# Reviewing an antibody Fv against a Caulobacteraceae copper-binding protein

This site on a copper-binding protein from Caulobacteraceae poses a problem of mixed chemistry. Its strands and loops put methionine, proline and aromatic side chains beside charged groups and open backbone. An antibody has to cover the nonpolar patches without leaving their polar neighbours cut off from water and unpaired. Every structure and outcome here is computed, and none has been measured.

The target, possibly one domain of the full protein: MEGIGVVRAIDPAAGRITISYEPIEHLNWPSGTMPFRVGKTALLEGMTVGTKVRFRLESQEITDLKPF

The starting Fv: VH: QVQLQQSGGGSVKPGGSLKLSCSASGFTNNNGEMSWVRQTPEKRLEWVASMSLFDMTEYPDTVKGRFTISRDTVKNIVYLQMSSLRSEDTAMYYCVRYEIYNRYWGQGTTVTVSS VL: DVLLTQTPLSLPVSLGEQASISCRSSQSLGDDPKFILLEWYLQKPGQSPKLLIYKVSNRASGVPDRFSGSGSGTDFTLKISRVEAEDLGIYYCFQLTLLPLTFGGGTKLEIK

This is the structural model for those sequences.
């Protein structure tokens, strides 16, 4: 599943990133804010609070994360 | 006709446990997030649990480790397991379903924790 | 934690008057309303809270256009252009931009 959001907090030691994500209207997926675990801590390198991101979520884990 | 029907409330002594149920009906597709929100006797609203589509959960520190949200996707029921209850947990508990254009609230279930 | 402070705590109005309710957050929720998750609810006596506004300014399904929301940063406002008897009750703001999710303390809208 892919999403778009804004980074709200980053915890590199815990491998977590908190994102406020946008709704995906055709899937009826509402907006929300969650702390997500990342699959690789390298995904968090260079990431800053306030950055707009695209992310891929597989199960409960972010597997791809890019600014846009 | 969408509906959230709640059950499982009641009175318990401090240290006790209760499990609340929230049965959903009339929703065509269960893609929304679910949460539990409580309203204290002073009418303050407090968020206590959330569950996303992948069963990711989150709690405020005030209940973390004591409350657990869970879901039976076959029966379309969301639960709140409450343990180590304290007098400050006394409230009306609501289940809430989040959709893009609306929020749906159950009718509320009263939980009273007193000696 | 984000503290949401609502003013006034009680708002007496006459039917047909405009009402304005303020919600101020202790931390910025951001500058672009498209990414601010701030909601307004009305709870009538004996009922569950009911969503009025989501994402600062979007009316929920079935909510009359006399309700409008605005704001960014720390300052948010709900306006009711012409108060009707069915609008009476307690209004809450709610933010889900930052964890933990938090509600304002409420504003009671009542008849003079």
């Amino acid at each position: 599943m892919e999403g778009i959001g804004v980074v709200r907090a980053i915890d590199p030691a815990a491998g977590r990133i908190t994102i406020s994500y946008e709704p995906i209207e055709h899937l009826n997926w509402p907006s929300g804010t969650m702390p997500f675990r990342v699959g690789k801590t390298a995904l968090l390198e260079g990431m800053t609070v306030g950055t707009k991101v695209r992310f891929r979520l597989e199960s409960q884990e972010i597997t791809d994360l890019k600014p846009f | 006709q969408v509906q959230l029907q709640q059950s499982g409330g009641g009175s318990v002594k401090p240290g006790g446990s209760l499990k609340l149920s929230c049965s959903a009906s009339g929703f065509t597709n269960n893609n929304g997030e679910m949460s539990w929100v409580r309203q204290t006797p002073e009418k303050r609203l407090e968020w206590v649990a959330s569950m996303s589509l992948f069963d990711m959960t989150e709690y405020p520190d005030t209940v973390k480790g004591r409350f657990t949200i869970s879901r039976d996707t076959v029966k379309n029921i969301v639960y709140l397991q409450m343990s180590s209850l304290r007098s400050e947990d006394t409230a009306m508990y609501y289940c809430v379903r989040y959709e893009i254009y609306n929020r749906y609230w159950g009718q509320g279930t009263t939980v009273t924790v007193s000696s | 934690d984000v503290l949401l402070t609502q003013t006034p705590l009680s708002l007496p109005v006459s039917l047909g008057e405009q009402a304005s309710i303020s919600c101020r957050s202790s931390q910025s929720l951001g500058d672009d309303p498209k990414f601010i998750l701030l909601e307004w609810y009305l709870q009538k006596p004996g009922q569950s809270p009911k969503l009025l506004i989501y994402k600062v300014s979007n009316r929920a399904s079935g909510v009359p256009d006399r309700f409008s929301g605005s704001g960014s940063g720390t300052d948010f406002t709900l306006k009711i252009s012409r108060v009707e008897a069915e609008d009476l009750g307690i209004y809450y703001c709610f933010q889900l931009t930052l964890l933990p999710l938090t509600f304002g303390g409420g504003t009671k809208l009542e008849i003079k």

Numbering runs sequentially along each chain and follows no antibody scheme. HC and LC mark the binder's heavy and light chains. Each round makes its replacements in the parent, the best design up to that point.

At the start, the second HC binding loop covers target W29, M34, F36 and L57, while the third lies along the stretch from target P23 to P30. The first LC loop reaches target V6, E22 and K52, and the third uses its backbone to hydrogen-bond with target S20 and T33.

## Round 1: HC Y101N

HC Y101N, in the third HC loop, scores about level with the parent and is not kept. The tyrosine hydrogen-bonds to target E25, whereas the shorter asparagine finds no lasting partner. Next door, HC I100 gains contact with target P30. Either the hydrogen bond is worth little or the new packing offsets its loss.

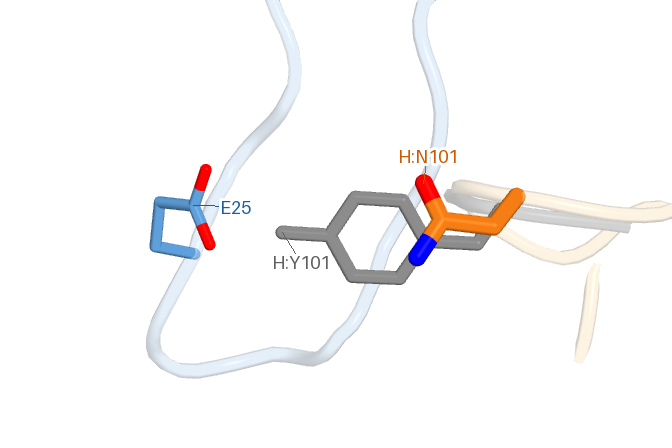
HC Y101N beside target E25, with the old side chain in gray, the new one in orange and the target in blue. Only one of the repeated predictions is pictured each time, with dashes for its possible hydrogen bonds; the discussion ignores those that don't recur across predictions.

## Round 2: LC K34R

With LC K34R, the design scores above the parent and takes its place. The lysine in this first-loop position has no stable contact with the target. Arginine forms a salt bridge with target E22, although it also approaches the positive charge of target K52. Its broad guanidinium group may engage this surface more readily than lysine's amine. The bridge need not be the whole explanation, since HC E33 also gains a hydrogen bond to target W29, while HC Y101 loses its bond to target E25.

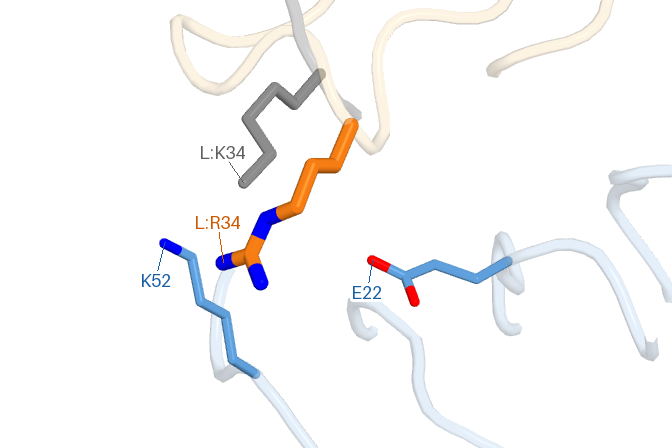
LC K34R with target E22 and K52.

## Round 3: LC L96F and LC L98Q

Together, LC L96F and LC L98Q score above the parent, and both third-loop replacements carry forward. LC F96 keeps the backbone hydrogen bond to target T33 and adds packing against target G32, where the absence of a side chain lets a ring come close. LC L98 rests against target R8, which the glutamine only grazes. HC E33 and HC Y98 also gain contact with target P30. Added packing or a more polar side chain near the arginine could help, but this round cannot separate the two replacements.

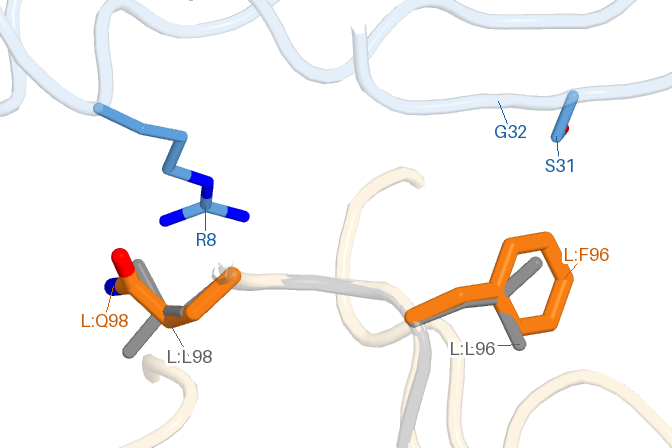
LC L96F and LC L98Q near target R8, S31 and G32.

## Round 4: HC E58Q and LC I36T

The variant carrying HC E58Q and LC I36T scores above the parent and becomes the new one. In the second HC loop, glutamine retains the glutamate's packing against target M34 and P35 and adds a hydrogen bond to the backbone of target T33. An amide can donate a hydrogen bond where a carboxylate cannot, and it is easier to bury beside nonpolar groups.

LC position 36 has no persistent target contact before or after. Elsewhere, LC K55 gains a hydrogen bond to target S31, LC L99 extends over target T18 and T33, and HC Y98 eases off target P30. The glutamine offers the more visible explanation, but an indirect effect of the threonine remains possible.

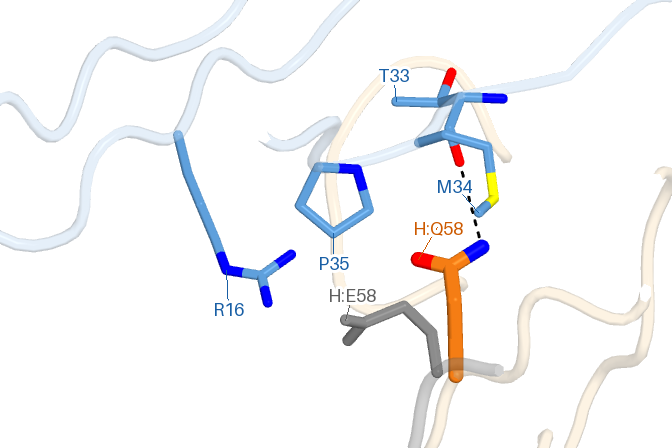
HC E58Q with target R16, T33, M34 and P35.

## Round 5: HC F54L and HC M56W

HC F54L with HC M56W scores far below the parent, and the pair is dropped. In the parent's second HC loop, F54 lies against target M1, L57 and S59 and hydrogen-bonds through its backbone to target Q60. HC M56 fits against target M34, F36 and Q60. The variant cannot be placed reliably on the target, so its contacts are unknown. Losing the flat ring, forcing a bulky indole into a flexible methionine's space, or both may spoil the fit.

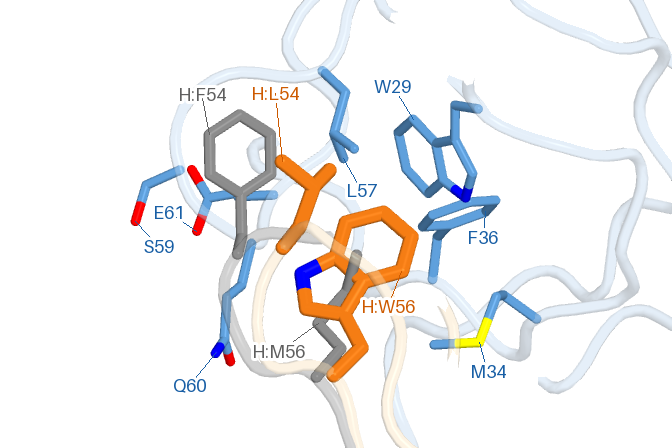
HC F54L and HC M56W laid onto the parent's pose, among target W29, M34, F36, L57 and Q60.

## Round 6: LC F96M

LC F96M leaves the score essentially unchanged, so phenylalanine stays. Methionine preserves the backbone hydrogen bond to target T33 but gives up the packing against target G32, and LC L99 loses touch with target T18. The ring's contact therefore seems dispensable, which cautions against crediting it for the gain in round 3.

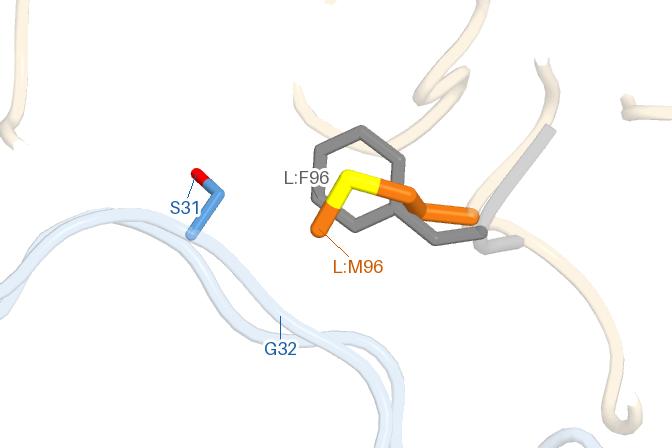
LC F96M beside target S31 and G32.

## Round 7: LC T97L

The replacement LC T97L scores far below the parent and is discarded. The threonine sits against target R8 while its backbone hydrogen-bonds to target S20 and T33. With leucine, no dependable arrangement of the complex emerges. A plausible inference is that this closely paired part of the third LC loop suits a compact, branched, partly polar residue and has little room for a longer one.

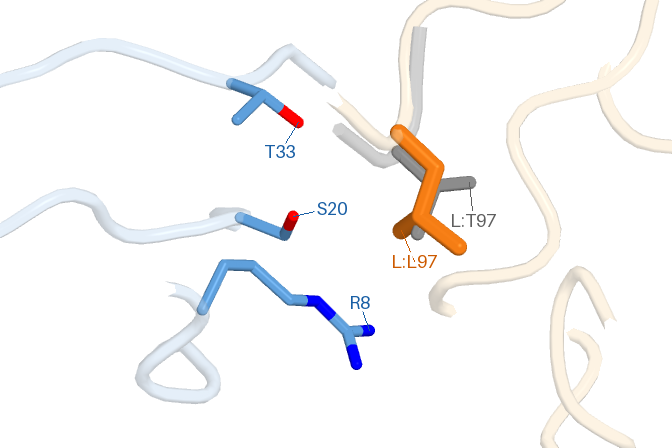
LC T97L with target R8, S20 and T33.

## Round 8: HC S52Y and HC I100V

Combining HC S52Y with HC I100V gives a score below the parent's, and neither is retained. Tyrosine touches target M34, as the serine does, without finding new partners. In the third HC loop, valine still meets target P23 and N28 but lacks isoleucine's contacts with target W29 and P30. HC Q58 also loses its hydrogen bond to the target T33 backbone. The cost could come from valine's shorter reach, from tyrosine crowding the second HC loop, or from both.

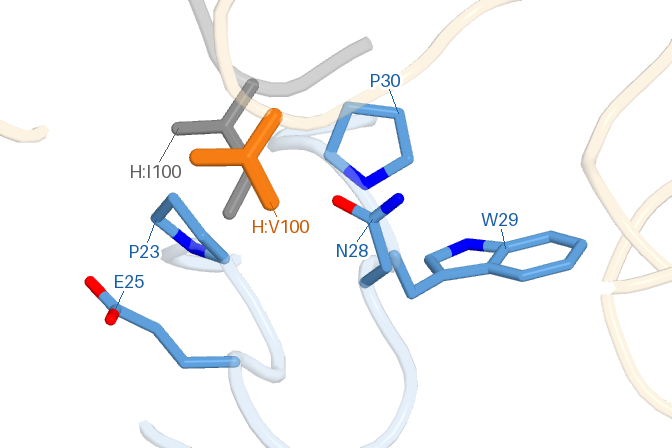
HC I100V with target P23, E25, N28, W29 and P30.

## Round 9: LC L101P

LC L101P scores above the parent and is carried forward. Neither leucine nor proline makes a sustained contact with the target from this position, late in the third LC loop, so the contacts do not explain the gain. Proline restricts the backbone and may steady the loop that presents LC T97 and LC L99.

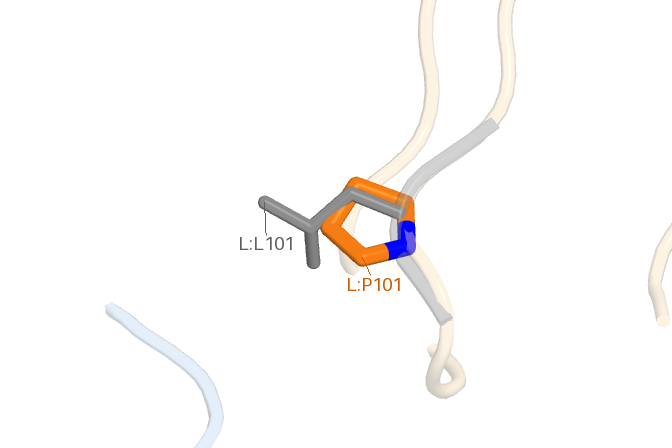
LC L101P, with no target residue near enough to be drawn.

## Round 10: LC L99R

With LC L99R, the score falls far below the parent's, and leucine remains. It covers target T18, T33 and P35, an uncharged patch offering threonine methyl groups and a proline ring. The arginine variant has no trustworthy modelled position on the target. A long, charged side chain is probably hard to accommodate where nothing in the patch balances its charge.

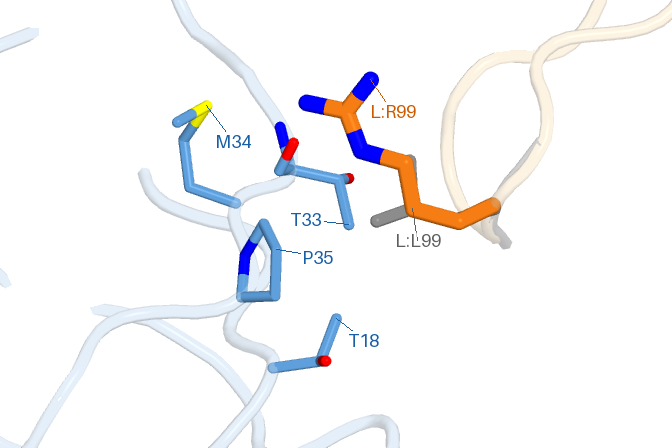
LC L99R laid onto the parent's pose, beside target T18, T33, M34 and P35.

## Round 11: HC Y98H

HC Y98H scores on a par with the parent and is not adopted. Tyrosine and histidine alike only brush target P30 from the third HC loop. So marginal a contact apparently gives little reason to prefer either ring.

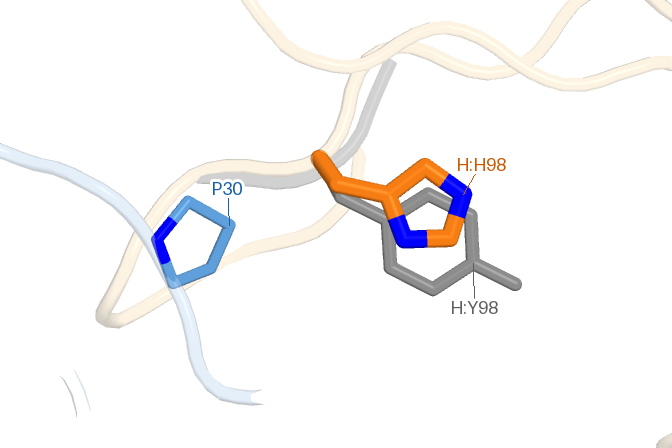
HC Y98H next to target P30.

## Round 12: LC F35R

The LC F35R variant scores far below the parent and is set aside. In the first LC loop, the phenylalanine spreads across target G5, V6, E22 and K52, and its backbone hydrogen-bonds to target R8. The variant's placement is too uncertain to yield contacts. Arginine removes the aromatic surface and would bring positive charge near target R8 and K52, either of which could account for the drop.

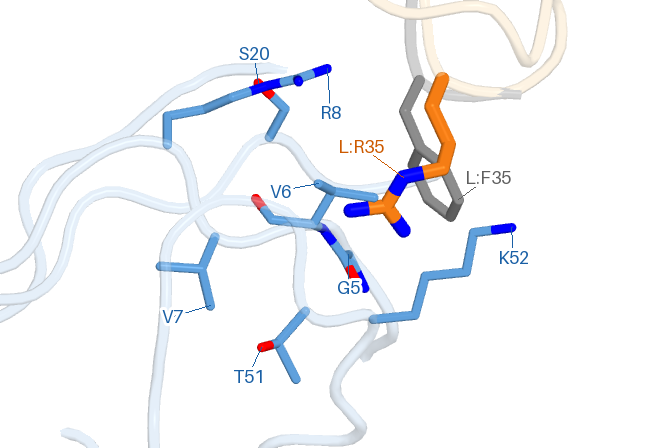
LC F35R laid onto the parent's pose, near target G5, V6, R8 and K52.

## Round 13: HC S52D

HC S52D scores far below the parent, which keeps its serine. That residue sits against target M34, whereas the aspartate variant docks differently, with HC D52 against target G39 and near the like charge of target E61. A carboxylate may be too costly to bury beside the methionine. Read alongside round 8, this suggests a preference for a small, neutral residue.

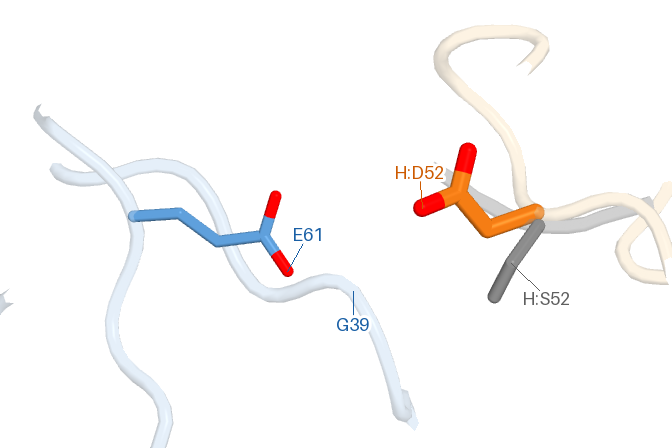
HC S52D with target G39 and E61, the parent binder being laid onto the variant's pose.

## Round 14: LC T97N and LC L99G

Paired, LC T97N and LC L99G score far below the parent and go no further. Asparagine keeps the backbone hydrogen bonds to target S20 and T33 and exchanges packing against target R8 for a hydrogen bond. Glycine gives up the leucine's contacts with target T18, T33 and P35. LC K55 also loses its bond to target S31, while HC F54 gains packing against target Q60. An uncovered patch and a looser loop are likely causes, though the asparagine may contribute.

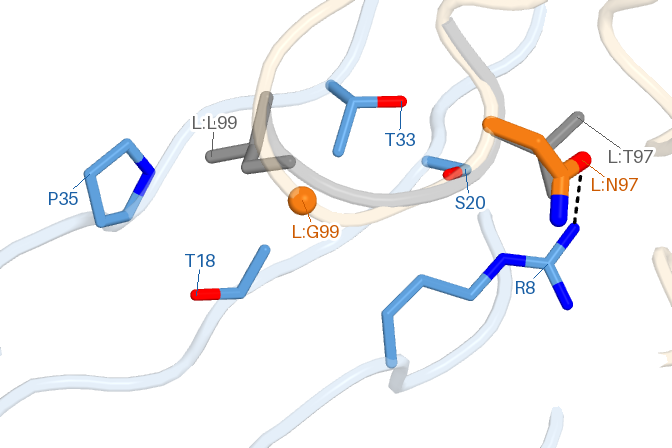
LC T97N and LC L99G with target R8, T18, S20, T33 and P35.

## Round 15: HC F54Y and LC L99Q

The design with HC F54Y and LC L99Q scores below the parent and is not kept. Tyrosine reproduces the phenylalanine's contacts with target M1, L57, S59 and Q60. Glutamine hydrogen-bonds to the target T33 backbone but loses the leucine's packing against target T18, T33 and P35. The new bond seems a poor substitute for nonpolar cover, although a cost from the tyrosine hydroxyl cannot be excluded.

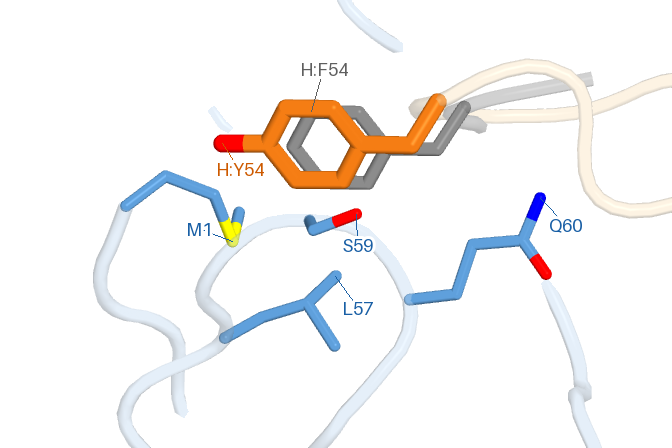
HC F54Y with target M1, L57, S59 and Q60.

## Round 16: HC D55H

HC D55H scores about the same as the parent, and aspartate stays. It only skims target Q60 from the second HC loop, and histidine has no regular partner. Elsewhere, HC Y101 regains its hydrogen bond to target E25 and LC F35 reaches target I4, while HC E33 loses packing against target W29 and LC R34 loses its salt bridge with target E22. These shifts may cancel, or each may matter little.

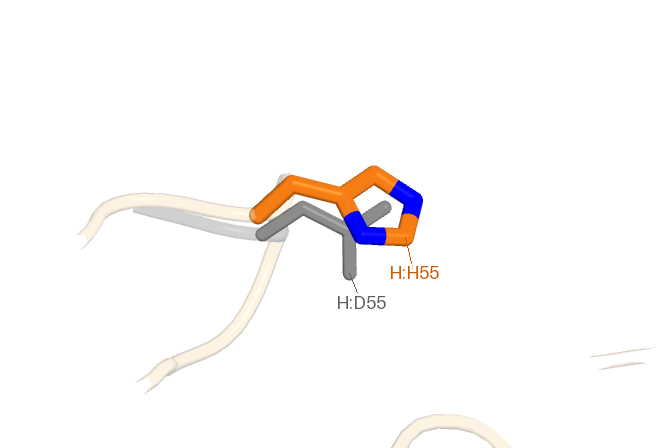
HC D55H, with no target residue within drawing range.

## The resulting design

The best design is the one from round 9, carrying HC E58Q and LC K34R, I36T, L96F, L98Q and L101P. It scores far above the starting Fv, and its interface is predicted with confidence.

Its sequence: VH: QVQLQQSGGGSVKPGGSLKLSCSASGFTNNNGEMSWVRQTPEKRLEWVASMSLFDMTQYPDTVKGRFTISRDTVKNIVYLQMSSLRSEDTAMYYCVRYEIYNRYWGQGTTVTVSS VL: DVLLTQTPLSLPVSLGEQASISCRSSQSLGDDPRFTLLEWYLQKPGQSPKLLIYKVSNRASGVPDRFSGSGSGTDFTLKISRVEAEDLGIYYCFQFTQLPPTFGGGTKLEIK

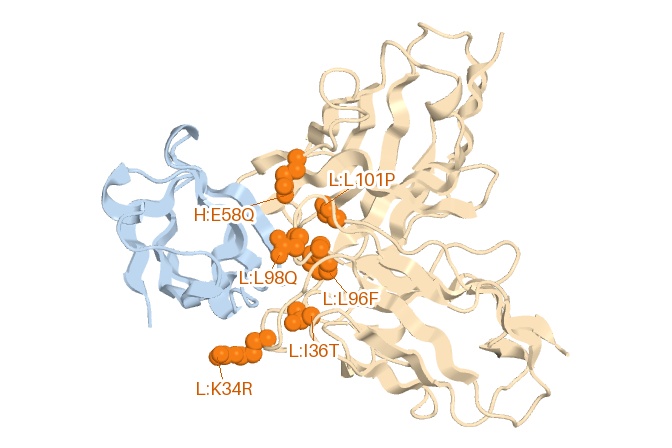
The whole final complex, with the target in pale blue, the binder in pale orange and side chains that differ from the start as orange spheres.

## What this target wants from a binder

The predictions favor well-fitted nonpolar side chains alongside backbone hydrogen bonds. The clearest cases, each tested by a single replacement, are aromatic LC F35 over target G5 and V6, compact LC T97 beside target R8, and aliphatic LC L99 over target T18, T33 and P35. HC position 52 appears to need a small, neutral residue. Aromatic HC F54, flexible HC M56 and branched HC I100 carry much of the remaining packing, though their evidence comes only from paired replacements.

Around this core, the predictions favor arginine at LC 34 near target E22 and proline at LC 101. A neutral amide at HC 58 and the replacements at LC 36, 96 and 98 are favored as members of pairs. HC 55, 98 and 101 and LC 96 each tolerate an alternative and may offer room for variation.

The changes to avoid are positive charge at LC 35 or 99, negative charge at HC 52 and a longer side chain at LC 97. Less certainly, the predictions also disfavor trimming the nonpolar anchors or trading their packing for a hydrogen bond.